Q: The target is a carrier domain-containing protein from a Planctomycetota bacterium, possibly just one domain of it.

Target sequence: MSQAIPDVVYAALAAQLGIPAADLVRRQDDGLDRLGLDSHGLMRVLLDVERALGLPSLDLDDAALESPATLVAGVAAVARGP

Starting nanobody, numbered sequentially along the chain: QVQLVESGGGLVQAGGSLRLSCAASGSDISRFPMGWYRQAPGKQRELVAAIITRSTIRYADSVKGRFTLSRDNAKNTVYLQMNSLKPEDTAVYYCNVPTFGDYWGQGTQVTVSS

Predicted starting complex, target first:
């Protein structure tokens, strides 16, 4: 793995939102909707993360999709496997 | 290369139903998040329904309970079943796959008469 999972997730969020990654880390518990990420943008974030990590598919539920922190945790769980 | 073909639009009376289709080619449908959007004249395009992940489908509040996303893996096609249609649902409907930029079809016109 050439990039740490949090770095990949925050970079994808930053690119989609136009918010610096450092600011998103500070706001990691804010809802993604509050940060301005709509469902279209969320789909693009997940695809970018999948590509960067070489994952075939991220099967995340609504709980994982709530905030930057829950998204990082959810992606990490998928990347570890069962 | 992914290609999308929208179909199923038309003119329908209020209270009626339509089923829209978005046929995908070039890749397996189950590998892509996919969404249905609509744009009425003079309004911005809005999300109607989306498959975010295998486990997560989201709907706009204005259509919850009336519209249902589904897919047919054998036909590589996503459907939007639209029931209890209202004049406010009148719009051009587009399917979208956010992979490799924004893939937008030509759309299919839905017109709901009062």
């Amino acid at each position: 793995m050439s990039q740490a999972i949090p770095d990949v997730v925050y970079a994808a969020l930053a690119a989609q939102l136009g918010i610096p990654a450092a600011d998103l880390v500070r706001r990691q518990d804010d809802g993604l909707d509050r940060l301005g990420l709509d469902s279209h943008g969320l789909m693009r974030v997940l695809l970018d993360v999948e590509r960067a990590l070489g994952l075939p598919s991220l099967d995340l539920d609504d709980a994982a999709l709530e905030s930057p922190a829950t998204l990082v945790a959810g992606v990490a769980a998928v990347a570890r496997g069962p | 290369q992914v290609q999308l073909v929208e179909s199923g639009g038309g003119l329908v009376q209020a209270g009626g139903s339509l089923r829209l289709s978005c046929a995908a080619s070039g890749s397996d449908i189950s590998r892509f998040p996919m969404g249905w959007y609509r744009q009425a004249p003079g309004k911005q395009r809005e999300l109607v329904a989306a498959i975010i992940t295998r486990s997560t489908i989201r709907y706009a509040d204005s259509v919850k309970g009336r519209f249902t996303l589904s897919r047919d893996n054998a036909k590589n096609t996503v459907y939007l079943q639209m029931n209890s249609l209202k004049p406010e649902d009148t719009a051009v409907y587009y399917c979208n796959v956010p992979t490799f930029g924004d893939y937008w079809g030509q759309g299919t016109q839905v017109t709901v008469s009062s």

A: All structures and binding outcomes here come from computed predictions, not measurements.

Q: What happens in the first round, with the nanobody replacements S55->T in CDR2 and P98->V in CDR3?

A: Predicted binding is weaker. T55 keeps serine's hydrogen bonds to target D59 and adds one to the L60 backbone, while V98 lies against target M43 and R44 where proline met M43 and L47. Nanobody R31 and R54 also gain hydrogen bonds, so the contacts don't explain the decline. The starting design remains the baseline.

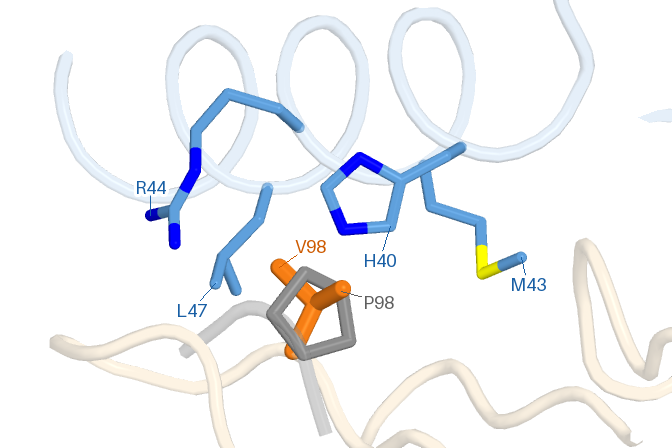
P98->V near target H40, M43, R44 and L47, with the old side chain gray, the new one orange and target residues blue. Each close-up shows one of several predicted models, with close polar atoms joined by dashes; some don't hold up in repeat predictions, and the text doesn't count them.

Q: What about I52->W in CDR2 with T99->E in CDR3?

A: The pair is expected to hurt badly, and the model finds no reliable placement for the nanobody. I52 normally nestles against target S39, L42 and M43, where tryptophan may be too bulky. T99 only grazes target L47 and R51, though a charge there could also contribute.

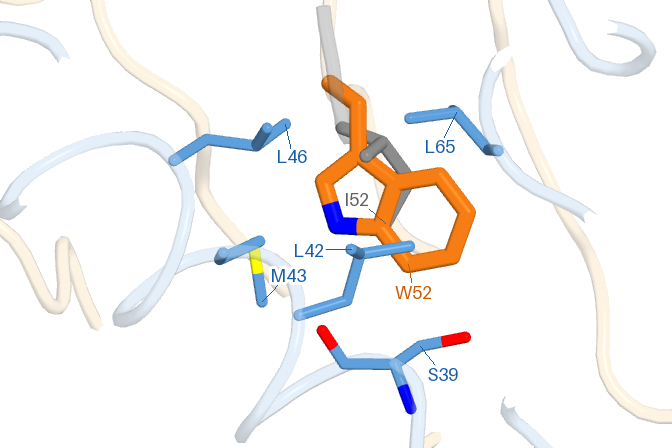
I52->W laid onto the earlier pose, with target S39, L42, M43, L46 and L65.

Q: And R31->K in CDR1 with R54->K in CDR2?

A: Predicted binding is essentially unchanged, so the baseline stays. Neither residue at nanobody position 31 makes a lasting contact. K54 still touches target D59 but lacks arginine's salt bridge, which suggests that this bridge is dispensable.

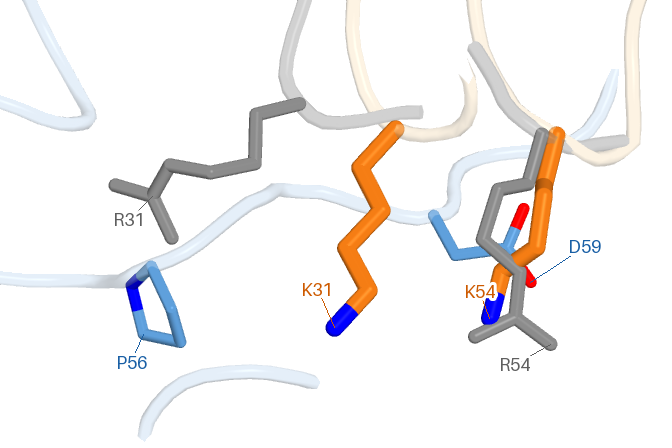
R54->K and R31->K, with target P56 and D59.

Q: How does P33->F in CDR1 fare alongside R54->G?

A: This design is much less likely to bind, by the model, and has no dependable pose. P33 sits against target M43 and L47, where a phenyl ring may not fit. Glycine removes the side chain that meets target D59 and may loosen CDR2. Either replacement could be responsible.

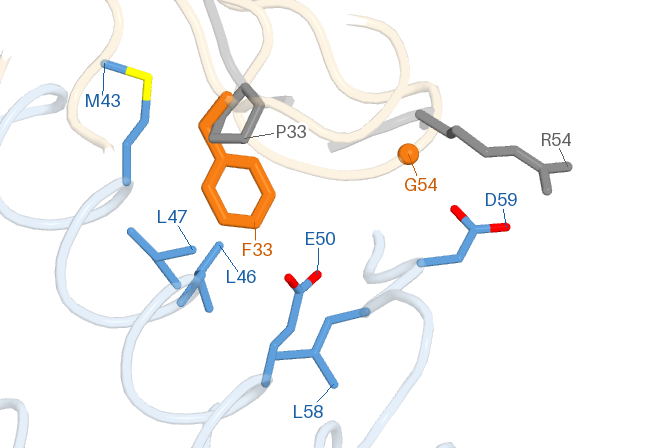
P33->F and R54->G, with target M43, L46, L47 and D59.

Q: What does P33->S do by itself?

A: It is predicted to improve binding, and S33 enters the baseline. Serine keeps the contact with target M43 and gives up the one with L47, so extra contact at this position doesn't account for the gain. A small residue without proline's ring might let CDR1 settle more comfortably.

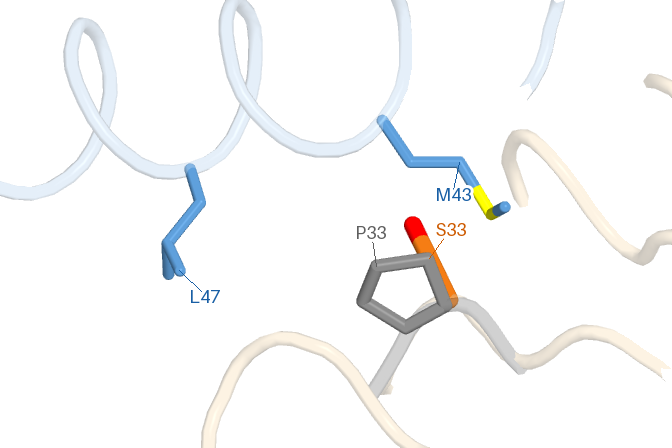
P33->S beside target M43 and L47.

Q: On that baseline, what comes of I52->H?

A: Predicted binding is far weaker. The nanobody adopts a different pose, with H52 against target L46 and D59, away from isoleucine's partners S39, L42 and M43. A flat, polar ring probably suits that largely hydrophobic helix surface poorly.

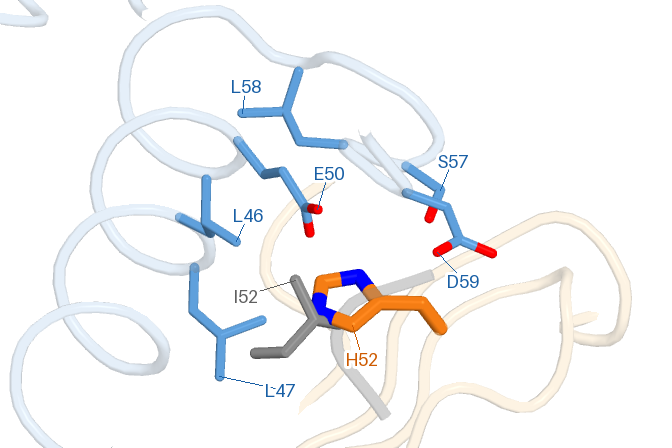
I52->H with the old nanobody laid onto the new pose, near target L46, L47 and D59.

Q: What about R58->H in CDR2?

A: It is expected to hurt severely, leaving no trustworthy pose. R58 forms a salt bridge with target D62, and histidine is shorter and mostly uncharged at neutral pH. Since nothing else changes, arginine's reach and charge appear to matter here.

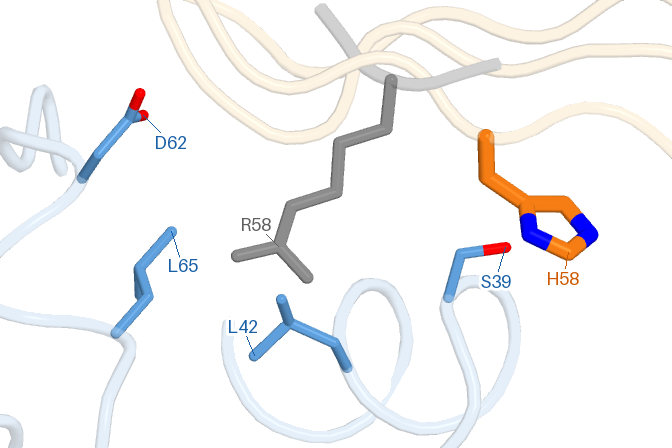
R58->H, with target S39, L42, D62 and L65.

Q: The next round combines T53->G and R54->K in CDR2. What is the result?

A: The model rates it much less likely to bind and cannot settle on a complex. T53 rests against target D59 and L60 and hydrogen bonds to the L60 backbone. Lysine at 54 is tolerated in the earlier pairing, so suspicion falls on glycine, which removes threonine's side chain and adds flexibility.

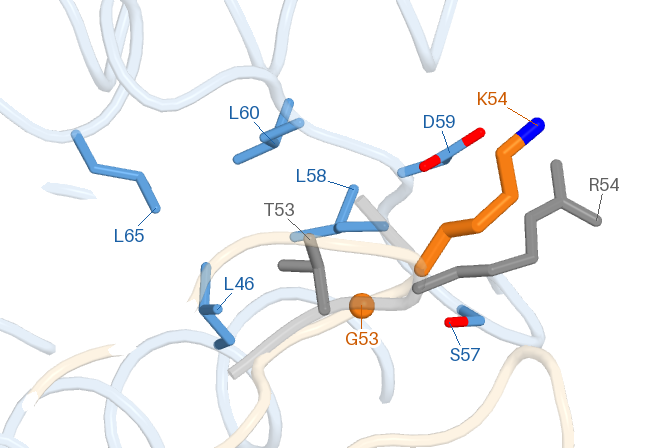
T53->G and R54->K, with target L58, D59, L60 and L65.

Q: How about I52->M with R58->V?

A: Together they are predicted to impair binding. The pose shifts, bringing M52 against target M43, L46, L58 and D59, and V58 against target H40 and M43. The salt bridge to target D62 is gone, and the new contacts apparently don't compensate for the original arrangement.

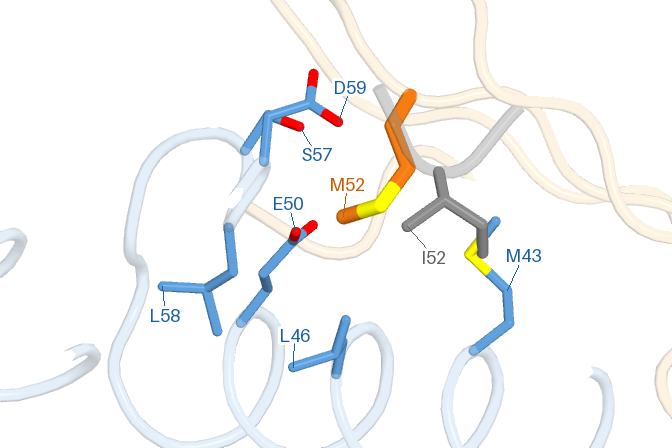
I52->M with the old nanobody laid onto the new pose, near target M43, L46, L58 and D59.

Q: And T53->V alone?

A: Predicted binding is much weaker, with no convincing placement. Valine has nearly threonine's shape but carries a methyl in place of the hydroxyl. That points to the hydroxyl, and likely its hydrogen bond to the target L60 backbone, as the important feature.

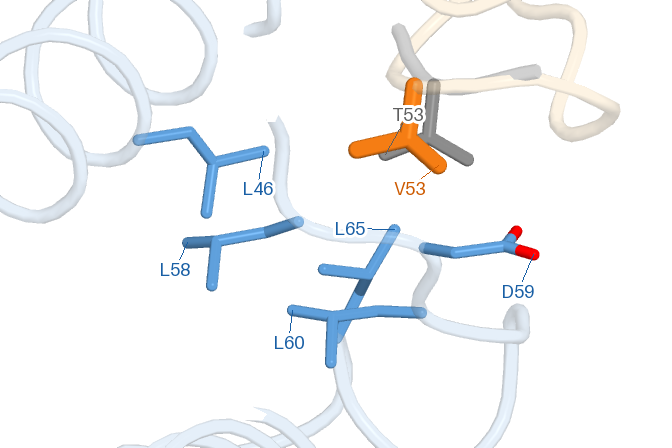
T53->V, with target L46, D59, L60 and L65.

Q: What does T99->I do?

A: It is expected neither to help nor to hurt, and the baseline keeps threonine. In that baseline, nanobody position 99 hydrogen bonds to target R51 through its backbone, which isoleucine can do equally well. The added hydrophobic contact with target L47 brings no clear benefit.

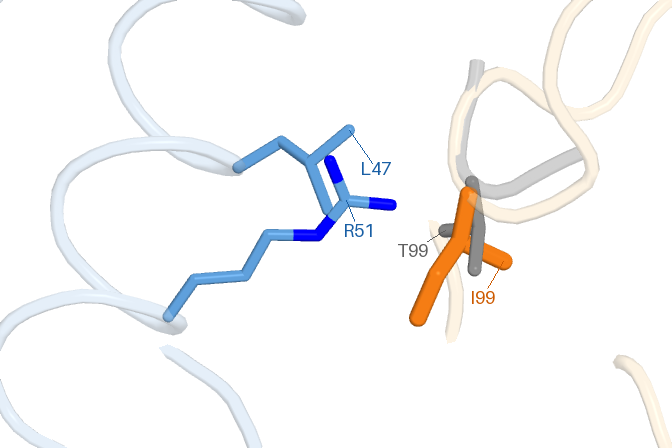
T99->I beside target L47 and R51.

Q: What follows from R31->S with I52->W?

A: The pair is predicted to impair binding greatly, and the nanobody has no well-defined position. R31 only brushes target S57, whereas I52 sits at the heart of the interface. Tryptophan gives this result with two different partners, so crowding near target L42 and M43 is the likelier cause.

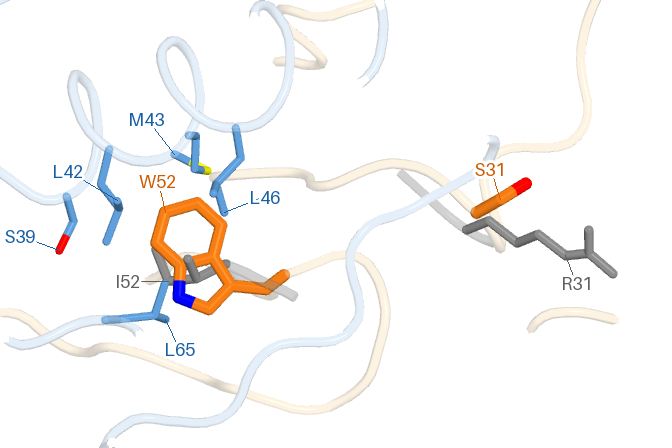
I52->W and R31->S laid onto the earlier pose, with target S39, L42, M43 and L46.

Q: What about T56->V in CDR2 with T99->L?

A: This design is more likely to bind, by the model, and both replacements join S33 in the baseline. T56 hydrogen bonds to the backbone of target L60 and D62 and touches L65, while V56 trades those bonds for close contact with D61, D62 and L65. L99 loses the backbone bond to target R51 and only skims L47 and R51. A better nonpolar fit at 56 is plausible, but this round cannot separate the two effects.

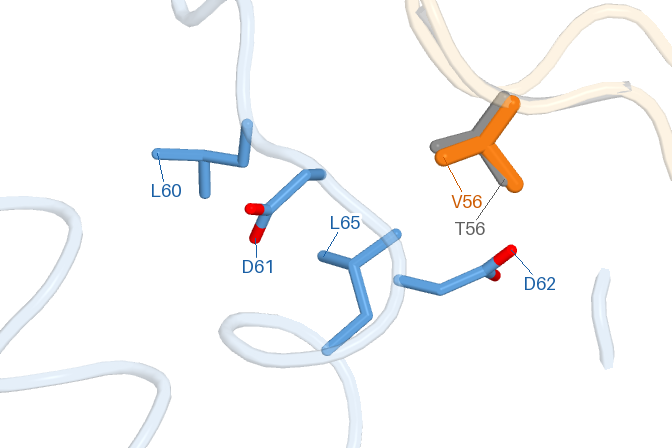
T56->V, with target L60, D61, D62 and L65.

Q: From there, how does R58->N fare with G101->R in CDR3?

A: Predicted binding is far weaker, and no credible pose emerges. Asparagine is short and neutral, so it cannot reproduce the salt bridge to target D62. G101 lies at the fringe near target R44, where another arginine could add repulsion.

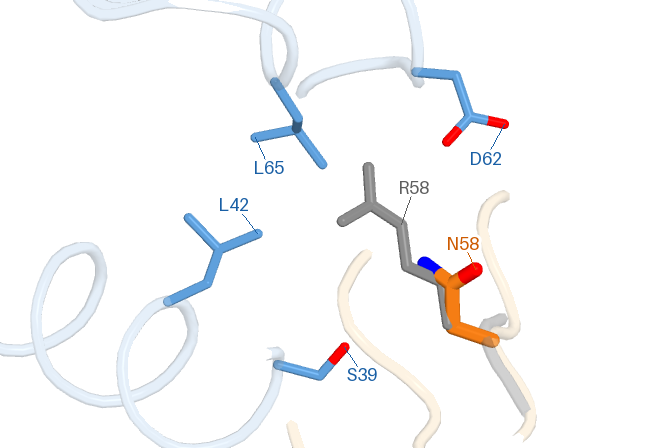
R58->N laid onto the earlier pose, with target S39, L42, D62 and L65.

Q: And I52->L with T53->D?

A: These are expected to hurt a great deal, with the docking left uncertain. Leucine branches differently from isoleucine and may fit target L42 and M43 less well. Aspartate cannot donate a hydrogen bond to the target L60 backbone and brings negative charge near target D59. Their separate effects are unknown.

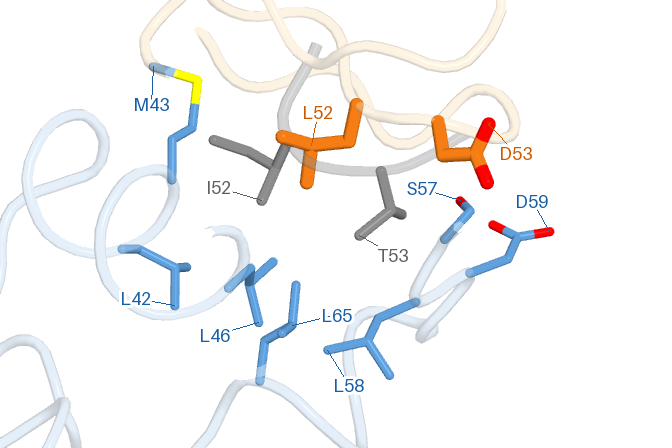
I52->L and T53->D laid onto the earlier pose, with target L42, M43, L58 and D59.

Q: What happens with R58->M and P98->L?

A: The nanobody is much less likely to bind, by the model, which offers no firm pose. Methionine is long but lacks the charge to pair with target D62. Leucine may also disturb the spot where P98 touches target M43 and hydrogen bonds through its backbone to R44.

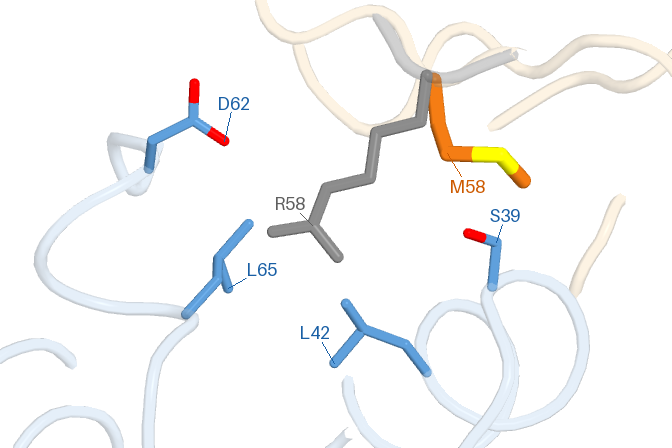
R58->M laid onto the earlier pose, with target S39, L42, D62 and L65.

Q: What is the effect of T53->I?

A: It is predicted to impair binding sharply, again without a reliable complex. Isoleucine keeps threonine's branching but has no hydroxyl to offer the target L60 backbone. As with valine, hydrophobic bulk seems no substitute for that bond.

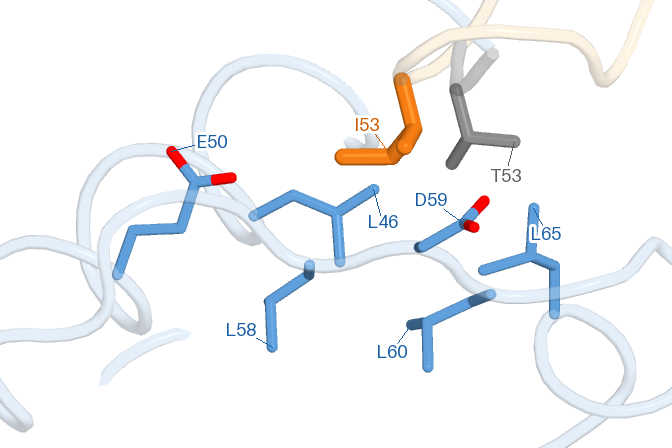
T53->I, with target L46, D59, L60 and L65.

Q: And G101->D?

A: Predicted binding stays about level, and the baseline is retained. Aspartate forms a salt bridge with target R44, which glycine scarcely reaches. At the edge of the interface, the cost of shedding water may offset the attraction.

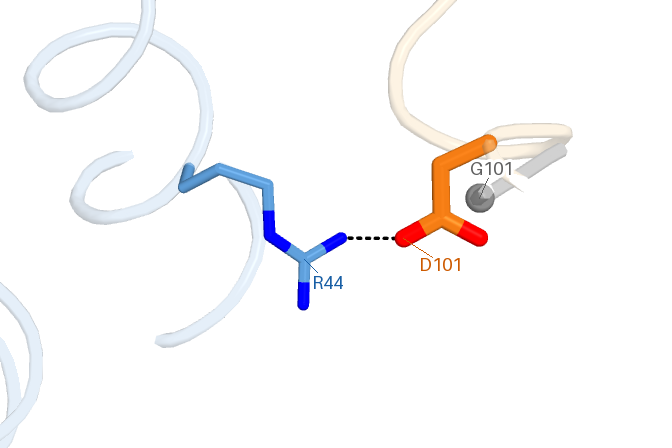
G101->D beside target R44.

Q: Which design is best overall?

A: The one carrying P33->S, T56->V and T99->L. Its predicted binding is stronger than the starting design's, and the model is moderately confident in the interface.

Final sequence: QVQLVESGGGLVQAGGSLRLSCAASGSDISRFSMGWYRQAPGKQRELVAAIITRSVIRYADSVKGRFTLSRDNAKNTVYLQMNSLKPEDTAVYYCNVPLFGDYWGQGTQVTVSS

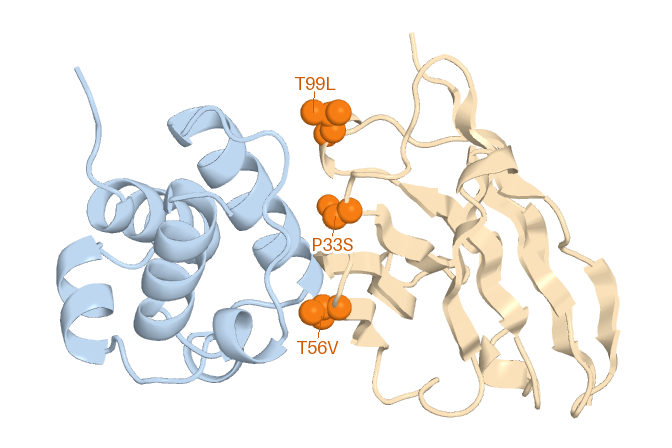
The final complex, with the target pale blue, the nanobody pale orange and side chains that differ from the start as orange spheres.

Q: What does this target want from a binder?

A: The predictions favor a compact hydrophobic fit around target M43, flanked by precise polar contacts. Nanobody S33, L47, A50, I52 and P98 all meet that methionine, while nanobody Y37 hydrogen bonds to target H40 and S55 to target D59. Y37, L47 and A50 are never varied, so their importance is inferred only from the structure.

The clearest preferences lie in CDR2: isoleucine at 52 against target S39, L42 and M43, threonine's hydroxyl at 53 for the target L60 backbone, and arginine at 58 for target D62. Serine is favored over proline at 33, and valine at 56 is favored together with leucine at 99.

The predictions argue against rings at 52, losing the hydroxyl at 53 and removing the charge at 58. They also give little reason to chase extra contacts for their own sake, since neither a hydrophobic touch at 99 nor a salt bridge at 101 improves predicted binding.